Designing a nanobody against a DUF4258 protein

The target is a small DUF4258 domain-containing protein from Chloroflexota bacteria. The site takes in its N-terminus, the end of a helix, and neighbouring loops and strands, offering a mix of hydrophobic and acidic side chains.

The target sequence: MQIIYTRHARQRMKKRKVTTKQVEETLTYPDKVEPGDNGGDIAIRRYGGREVRVIYGEPEENNYVVYTVIKPRIR

The starting nanobody: EVQLVESGGGLVQAGGSLGLSCSASGLTLSLAINGWYRQAPGKQREFVARIYPNGVTFYADTVKGRFTISRDNAKNTVYLQMNSLKPEDTAVYYCSSFEIFSPTYWGQGTLVTVSS

Structure prediction before any mutation:
Amino acid sequence: MQIIYTRHARQRMKKRKVTTKQVEETLTYPDKVEPGDNGGDIAIRRYGGREVRVIYGEPEENNYVVYTVIKPRIR
Amino acid sequence: EVQLVESGGGLVQAGGSLGLSCSASGLTLSLAINGWYRQAPGKQREFVARIYPNGVTFYADTVKGRFTISRDNAKNTVYLQMNSLKPEDTAVYYCSSFEIFSPTYWGQGTLVTVSS
């Protein structure tokens, strides 16, 4: 499986201090996965008092495209 | 050599049930993300269900509530239980196994035909 980061995703990762390692862990070992819009998915993994949410798609088999990341506070 | 072998396909009447299995050799399924995909004639292959190494599952909306993916680590086998089958579920079903930054492995497929 390959992971491709859009320009928007890279900008959001920098702004929200989400590492490529955290994205990889979230995509491989999510705590949950939810459907997103337009056939994309949301992989979610807890990191302390926050979640890392990776919004991604699989436009071709074996190629994940990360569209954006969100890092909301838990509770 | 890595091999994934699907079995359990066949002809079933609408409303019926069918269980598919995918046995692996040359890799350990519990360390990978495993999935089921399907391809109907004249259509693109589409996602059906996925199970992660930690046991989390995810389903396509069209099968949610009717299909269940599971894994038996001791048998190195992943399953797809299909209930309440519809003619629209007719397709060749493929199992897959993949890890991040590694090649994806595919089975040869098993045909499921749902008659009205």

Residues are numbered sequentially along each chain, without an antibody numbering scheme, and every substitution is in the nanobody. All structures and binding effects here are computed by a prediction model, not measured in a lab.

1. Is proline in place of Tyr52 likely to make the nanobody stickier? No, it is predicted to be far less sticky. Tyr52, in the CDR2 loop, rests against the target's Pro30 and Val33, while the mutant has no reliable bound structure. Proline removes the aromatic ring and restricts the backbone, and either could be responsible. The starting design stays.

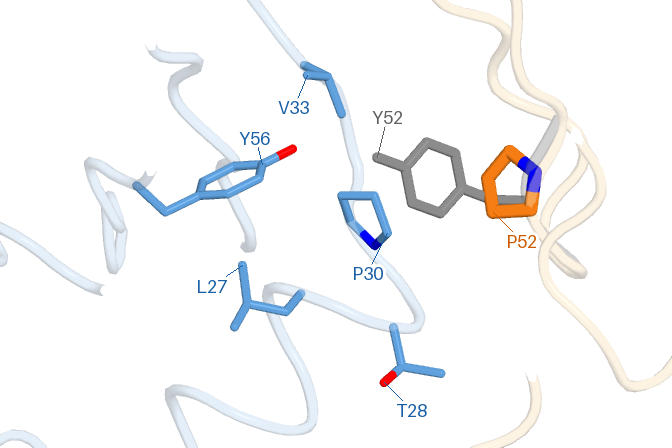
Proline in place of Tyr52, overlaid on the earlier pose near target Pro30 and Val33, with the old side chain gray, the new one orange and target residues blue. Here and below, any dashes link polar atoms that lie close in one sampled model; the text follows the consensus of the predictions, so the two can differ.

2. Should we prioritize a mutant with aspartate in place of Pro53, alanine in place of Val56 and isoleucine in place of Phe98? No, predicted binding falls sharply. In CDR2, Pro53 lies against the target's Tyr29 and Val56 skims Pro30 through Val33; in CDR3, Phe98 meets the target's Met1. The mutant cannot be placed with confidence. Lost hydrophobic surface is a plausible cause, but no single substitution can be blamed.

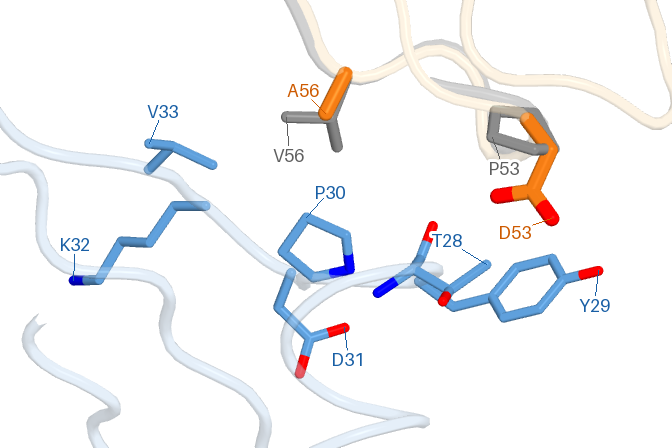
Aspartate in place of Pro53 and alanine in place of Val56, overlaid on the earlier pose near target Tyr29, Pro30 and Asp31.

3. What's the verdict on histidine in place of Phe98? Unfavorable: predicted binding is weaker. The phenylalanine's contact with the target's Met1 gives way to an uncertain binding arrangement. Histidine keeps a flat ring but is smaller and more polar, which probably makes it a poorer partner for methionine's greasy side chain.

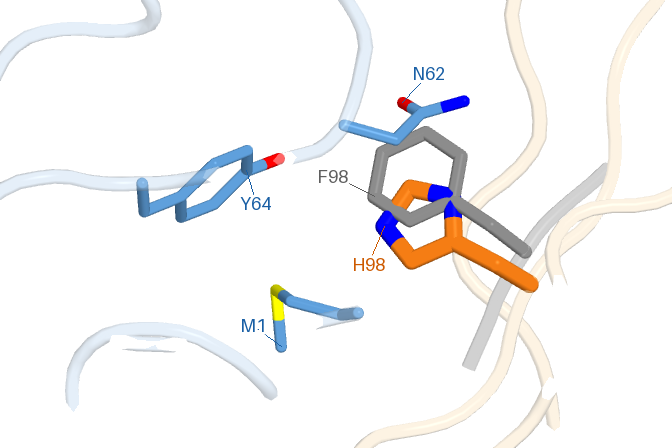
Histidine in place of Phe98, with target Met1, Asn62 and Tyr64.

4. How does the mutant with valine in place of Thr104 compare with the best design so far? It comes out ahead in predicted affinity. Thr104, in CDR3, sits against the target's Asn62, and valine keeps that contact while adding Met1. The two side chains are nearly the same shape, so trading a hydroxyl for a methyl likely suits the methionine. The gain comes even though nanobody Arg45 and Trp106 stop packing against target Glu61, and Ile100 against target Glu24. Val104 is carried forward.

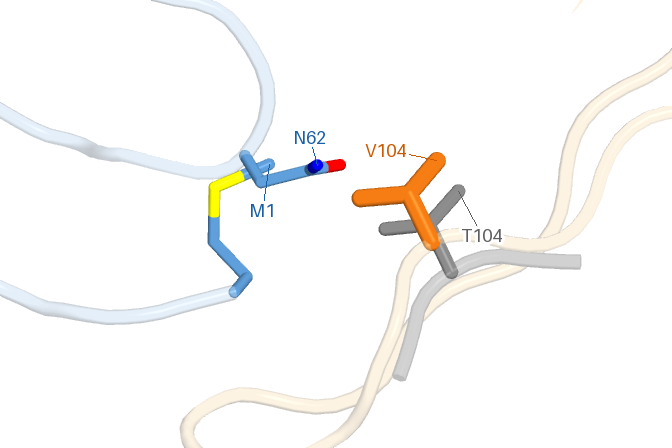
Valine in place of Thr104, with target Met1 and Asn62.

5. Is leucine in place of Ile100 a gain-of-affinity substitution? Yes, predicted affinity improves. In the best design so far, this CDR3 isoleucine contacts the target's Ile3 and Tyr64. Leucine holds both and also reaches Met1 and Glu24. It has the same atoms but branches farther from the backbone, which seems to fit this patch better. Leu100 joins Val104.

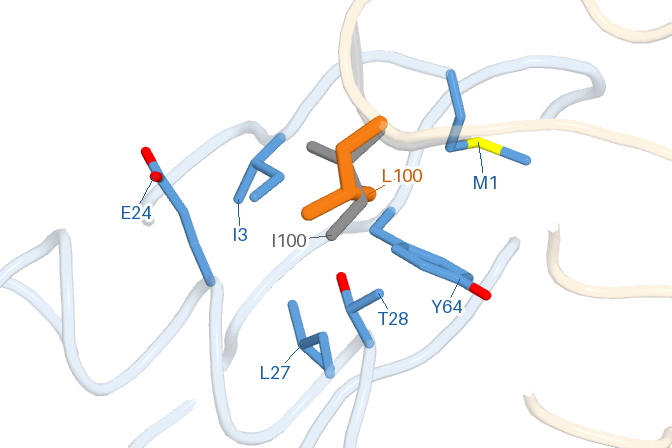
Leucine in place of Ile100, with target Met1, Ile3, Glu24 and Tyr64.

6. Would we miss a better binder by skipping aspartate in place of Pro53, leucine in place of Phe101 and histidine in place of Ser102? No, predicted binding declines steeply. Before the change, Pro53 meets the target's Tyr29, Phe101 lies against its Ile3 and Glu24, and the backbones of Phe101 and Ser102 hydrogen-bond to the backbone of its Met1. No dependable complex emerges afterward. With CDR2 and CDR3 both altered, the cause stays open.

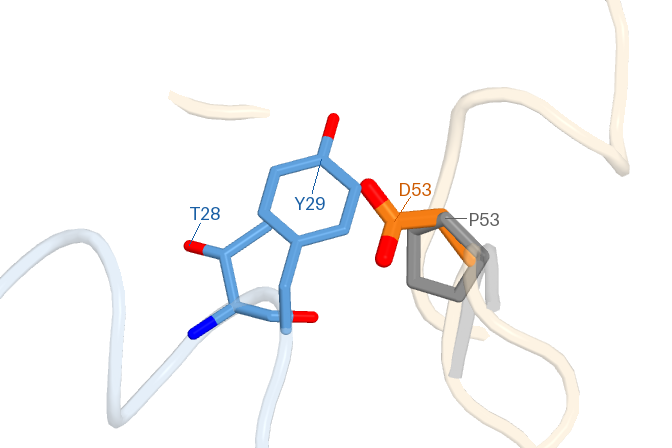
Aspartate in place of Pro53, overlaid on the earlier pose near target Thr28 and Tyr29.

7. Is glutamine in place of Val104 likely to make the nanobody stickier? No, it is predicted to be less sticky. Valine nestles against the target's Met1 and Asn62, whereas the longer, polar glutamine only grazes them. Together with the threonine comparison, this suggests a preference for a compact hydrophobic side chain. Val104 stays.

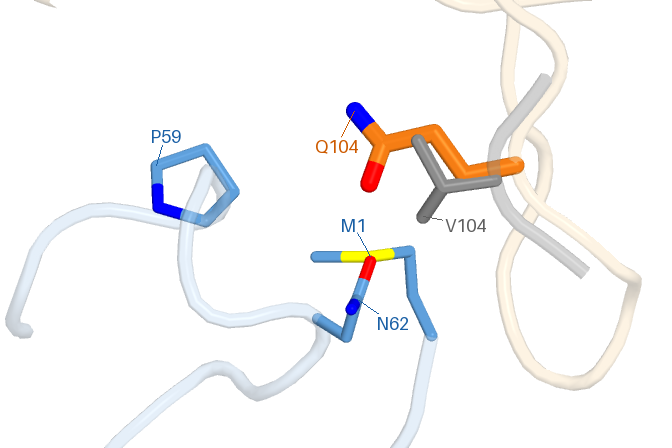
Glutamine in place of Val104, with target Met1, Pro59 and Asn62.

8. Should we prioritize tyrosine in place of Val56, valine in place of Phe101 and tyrosine in place of Ser102? No, binding is expected to be much weaker. Val56 by now sits against the target's Pro30 and Asp31, while Phe101 and Ser102 hold its N-terminus. The mutant's placement is uncertain. Two large rings arrive and another leaves, so crowding and lost packing are both possible.

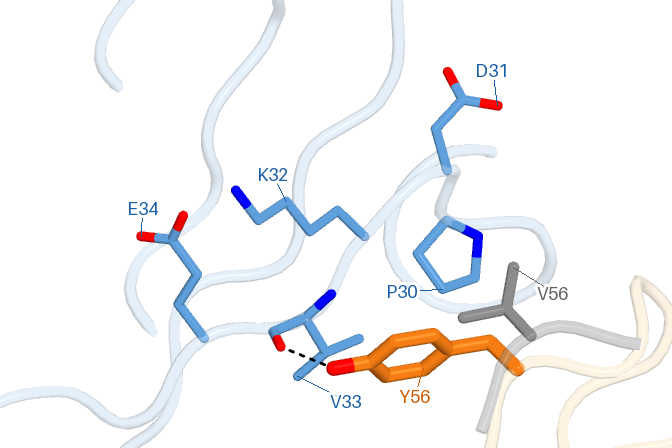
Tyrosine in place of Val56, with target Pro30, Asp31 and Lys32.

9. What's the verdict on glycine in place of Ser102? Indifferent: predicted binding hardly changes. The hydrogen bond to the target's Met1 runs between backbones, so glycine makes it too, and the serine side chain appears dispensable. Elsewhere, nanobody Arg50 gains a salt bridge with target Glu58 and Leu100 loses its contact with Met1. Ser102 is retained.

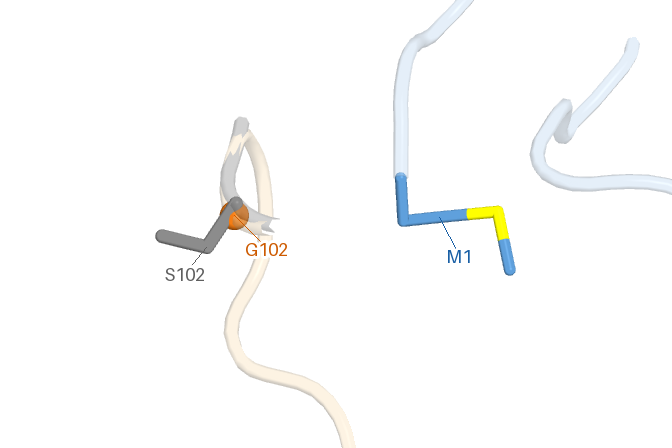
Glycine in place of Ser102, with target Met1.

10. How does a mutant with serine in place of Ile33, aspartate in place of Phe58 and glycine in place of Ser102 compare with the best design so far? Its predicted affinity falls far short. Ile33, in CDR1, brushes the target's Leu27, Thr28 and Tyr64, while Phe58, in CDR2, covers its Val33, Glu34, Pro35 and Asp41. The mutant has no trustworthy pose. Gly102 was tolerated alone, so suspicion falls on the other two. Aspartate would put a negative charge beside two acidic target residues, though its effect isn't isolated.

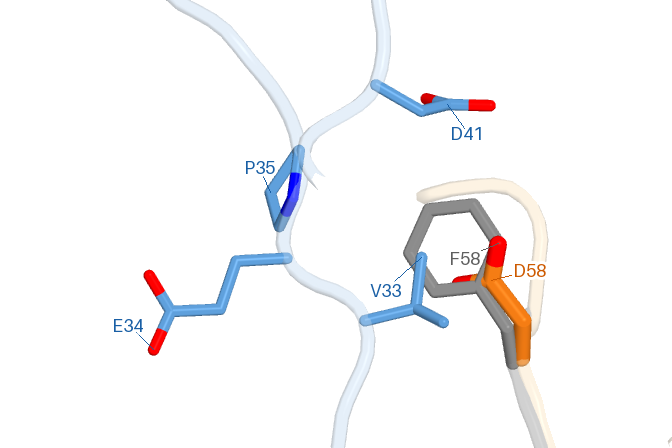
Aspartate in place of Phe58, overlaid on the earlier pose near target Val33, Glu34, Pro35 and Asp41.

11. Is valine in place of Phe101 a gain-of-affinity substitution? No, it greatly reduces predicted affinity. Phenylalanine lays its ring against the target's Ile3 and Glu24 while its backbone bonds to Met1; with valine, the complex can't be modelled confidently. Valine is hydrophobic too, so the problem is probably its short reach or branched shape. This substitution alone could account for the outcome of mutant 8.

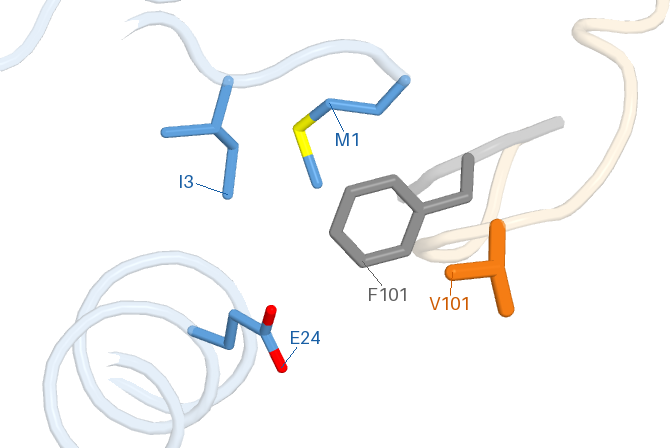
Valine in place of Phe101, with target Met1, Ile3 and Glu24.

12. Would leaving out tryptophan in place of Pro53, arginine in place of Val56 and valine in place of Ser102 mean missing a better binder? No, predicted binding drops heavily. The original residues meet the target's Tyr29, its Pro30 and Asp31, and its Met1 backbone, respectively. All three replacements are bulkier and may not fit, but without a credible bound structure that remains a guess.

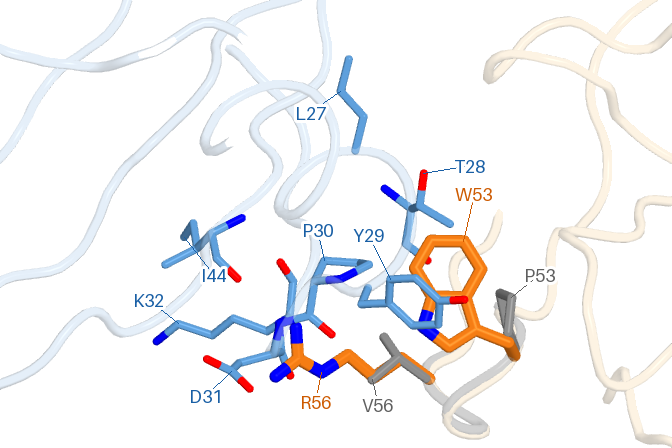
Arginine in place of Val56 and tryptophan in place of Pro53, overlaid on the earlier pose near target Tyr29, Pro30 and Asp31.

13. Is valine in place of Ile33 likely to make the nanobody stickier? No, it is predicted to be less sticky. Isoleucine lightly touches the target's Leu27, Thr28 and Tyr64, and valine, one carbon shorter, reaches only Thr28. The salt bridge from nanobody Arg50 to target Glu58 appears, yet the mutant still trails. Even glancing contacts seem to matter here, and Ile33 stays.

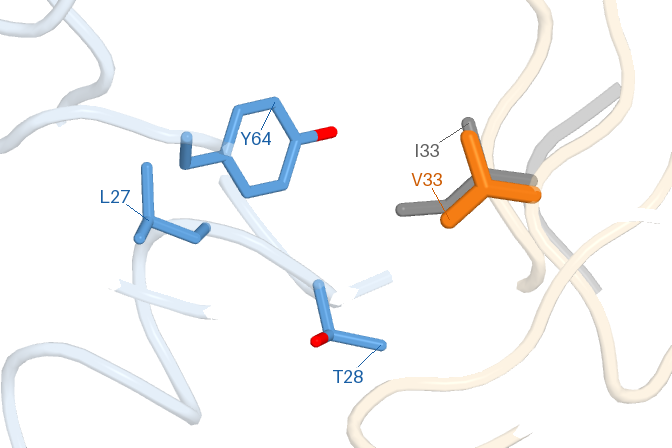
Valine in place of Ile33, with target Leu27, Thr28 and Tyr64.

14. Should we prioritize phenylalanine in place of Tyr52, tyrosine in place of Phe58 and lysine in place of Glu99? Yes, predicted binding rises. Phe52 keeps the contacts with target Pro30 and Val33 but gives up a hydrogen bond to target Tyr56. Tyr58 covers the same patch as before and adds a hydrogen bond to target Asp41. In CDR3, Lys99 only skims target Met1, as glutamate did, though a positive charge may suit this acidic site. Nanobody Arg50 also bridges to target Glu58, and Pro53 gains contact with target Thr28. The credit can't be divided among the three substitutions, and all are carried forward.

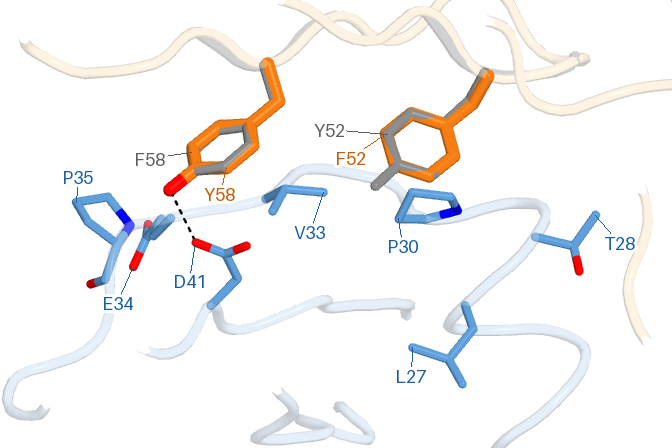
Tyrosine in place of Phe58 and phenylalanine in place of Tyr52, with target Pro30, Val33, Pro35 and Asp41.

15. What's the verdict on tyrosine in place of Phe52, tryptophan in place of Phe98 and tyrosine in place of Lys99? Strongly unfavorable: predicted binding is much weaker. Tyr52 restores the hydrogen bond to target Tyr56. Trp98 keeps target Met1, adds Pro59, and swaps packing on Tyr64 for a hydrogen bond to it, while Tyr99 remains at the fringe. Meanwhile Pro53 loses target Thr28 and Phe101 loses target Ile3. The bigger rings may unsettle their neighbours, though the contacts don't clearly explain so large a fall.

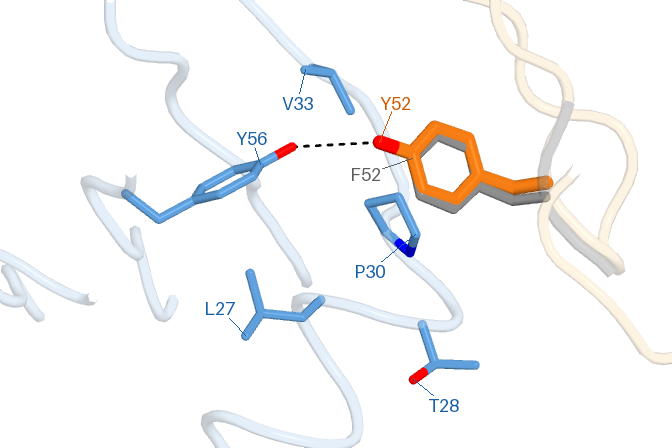
Tyrosine in place of Phe52, with target Pro30, Val33 and Tyr56.

16. How does the mutant with arginine in place of Lys99 compare with the best design so far? The two match closely in predicted affinity. Both side chains are long and positively charged, and both make only marginal contact with the target's Met1, so little changes at the interface. Lys99 is kept.

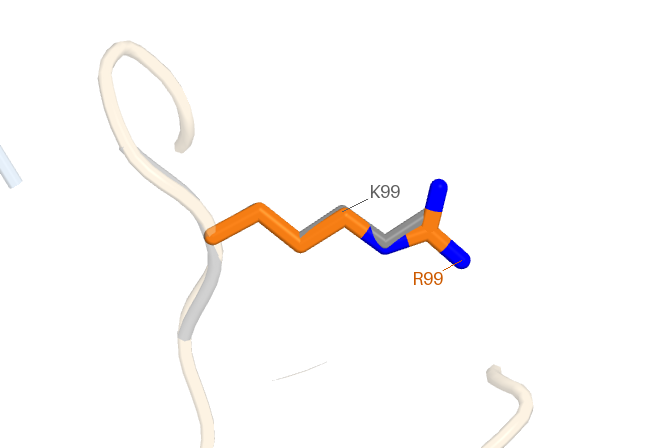
Arginine in place of Lys99, with no target residue close enough to be drawn.

17. Does tyrosine in place of Phe52, with glycine in place of both Val56 and Phe101, bring a gain in affinity? No, predicted affinity is far lower. The glycines remove side chains that meet the target's Pro30 and Asp31 and its Ile3 and Glu24, and no convincing pose results. Earlier designs accommodated Tyr52, so the glycines are likelier culprits, especially given how valine fared at position 101.

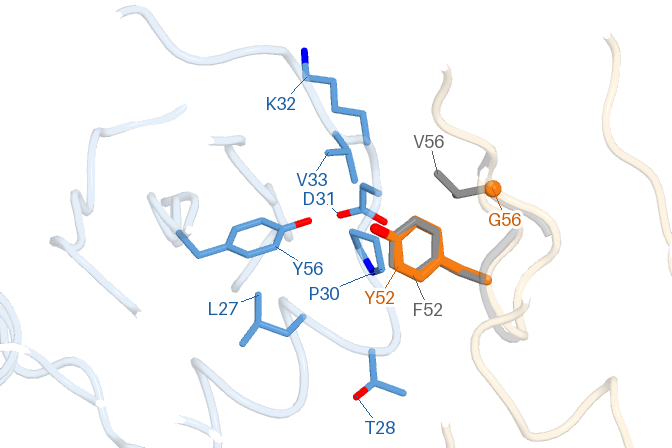
Tyrosine in place of Phe52 and glycine in place of Val56, overlaid on the earlier pose near target Pro30, Asp31, Val33 and Tyr56.

The best design overall is mutant 14, which carries Phe52, Tyr58, Lys99, Leu100 and Val104. It is predicted to bind far better than the starting nanobody, and its interface is modelled with confidence.

Its sequence: EVQLVESGGGLVQAGGSLGLSCSASGLTLSLAINGWYRQAPGKQREFVARIFPNGVTYYADTVKGRFTISRDNAKNTVYLQMNSLKPEDTAVYYCSSFKLFSPVYWGQGTLVTVSS

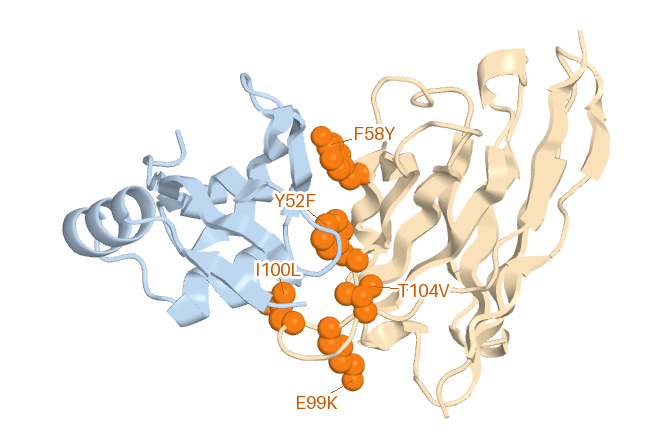
The whole final complex, with the target pale blue, the nanobody pale orange and side chains that differ from the start as orange spheres.

So what does this target want? Around its Met1, Ile3 and Tyr64, the predictions favor a well-fitted hydrophobic CDR3: phenylalanine at 98 and 101, leucine at 100 and a compact valine at 104. The backbone at 101 and 102 hydrogen-bonds to the target's Met1, with serine or glycine serving equally at 102. Peripheral position 99 takes lysine or arginine.

Along the target's stretch from Thr28 to Pro35, the favored CDR2 has aromatic rings at 52 and 58, with Pro53 and Val56 between them and Tyr58 bonding to target Asp41, although most of that evidence comes from combined substitutions. Nanobody Tyr37, Arg45 and Arg50 supply polar partners for target Glu58 and Glu61, and Asn54 bonds to the backbone of target Pro30; none of these four was varied.

The predictions argue against proline at 52, histidine at 98, polar side chains at 104, and shrinking nanobody Ile33 or Phe101 to valine. They favor modest changes that preserve hydrophobic packing, and extra hydrogen bonds alone are no guarantee of better predicted binding.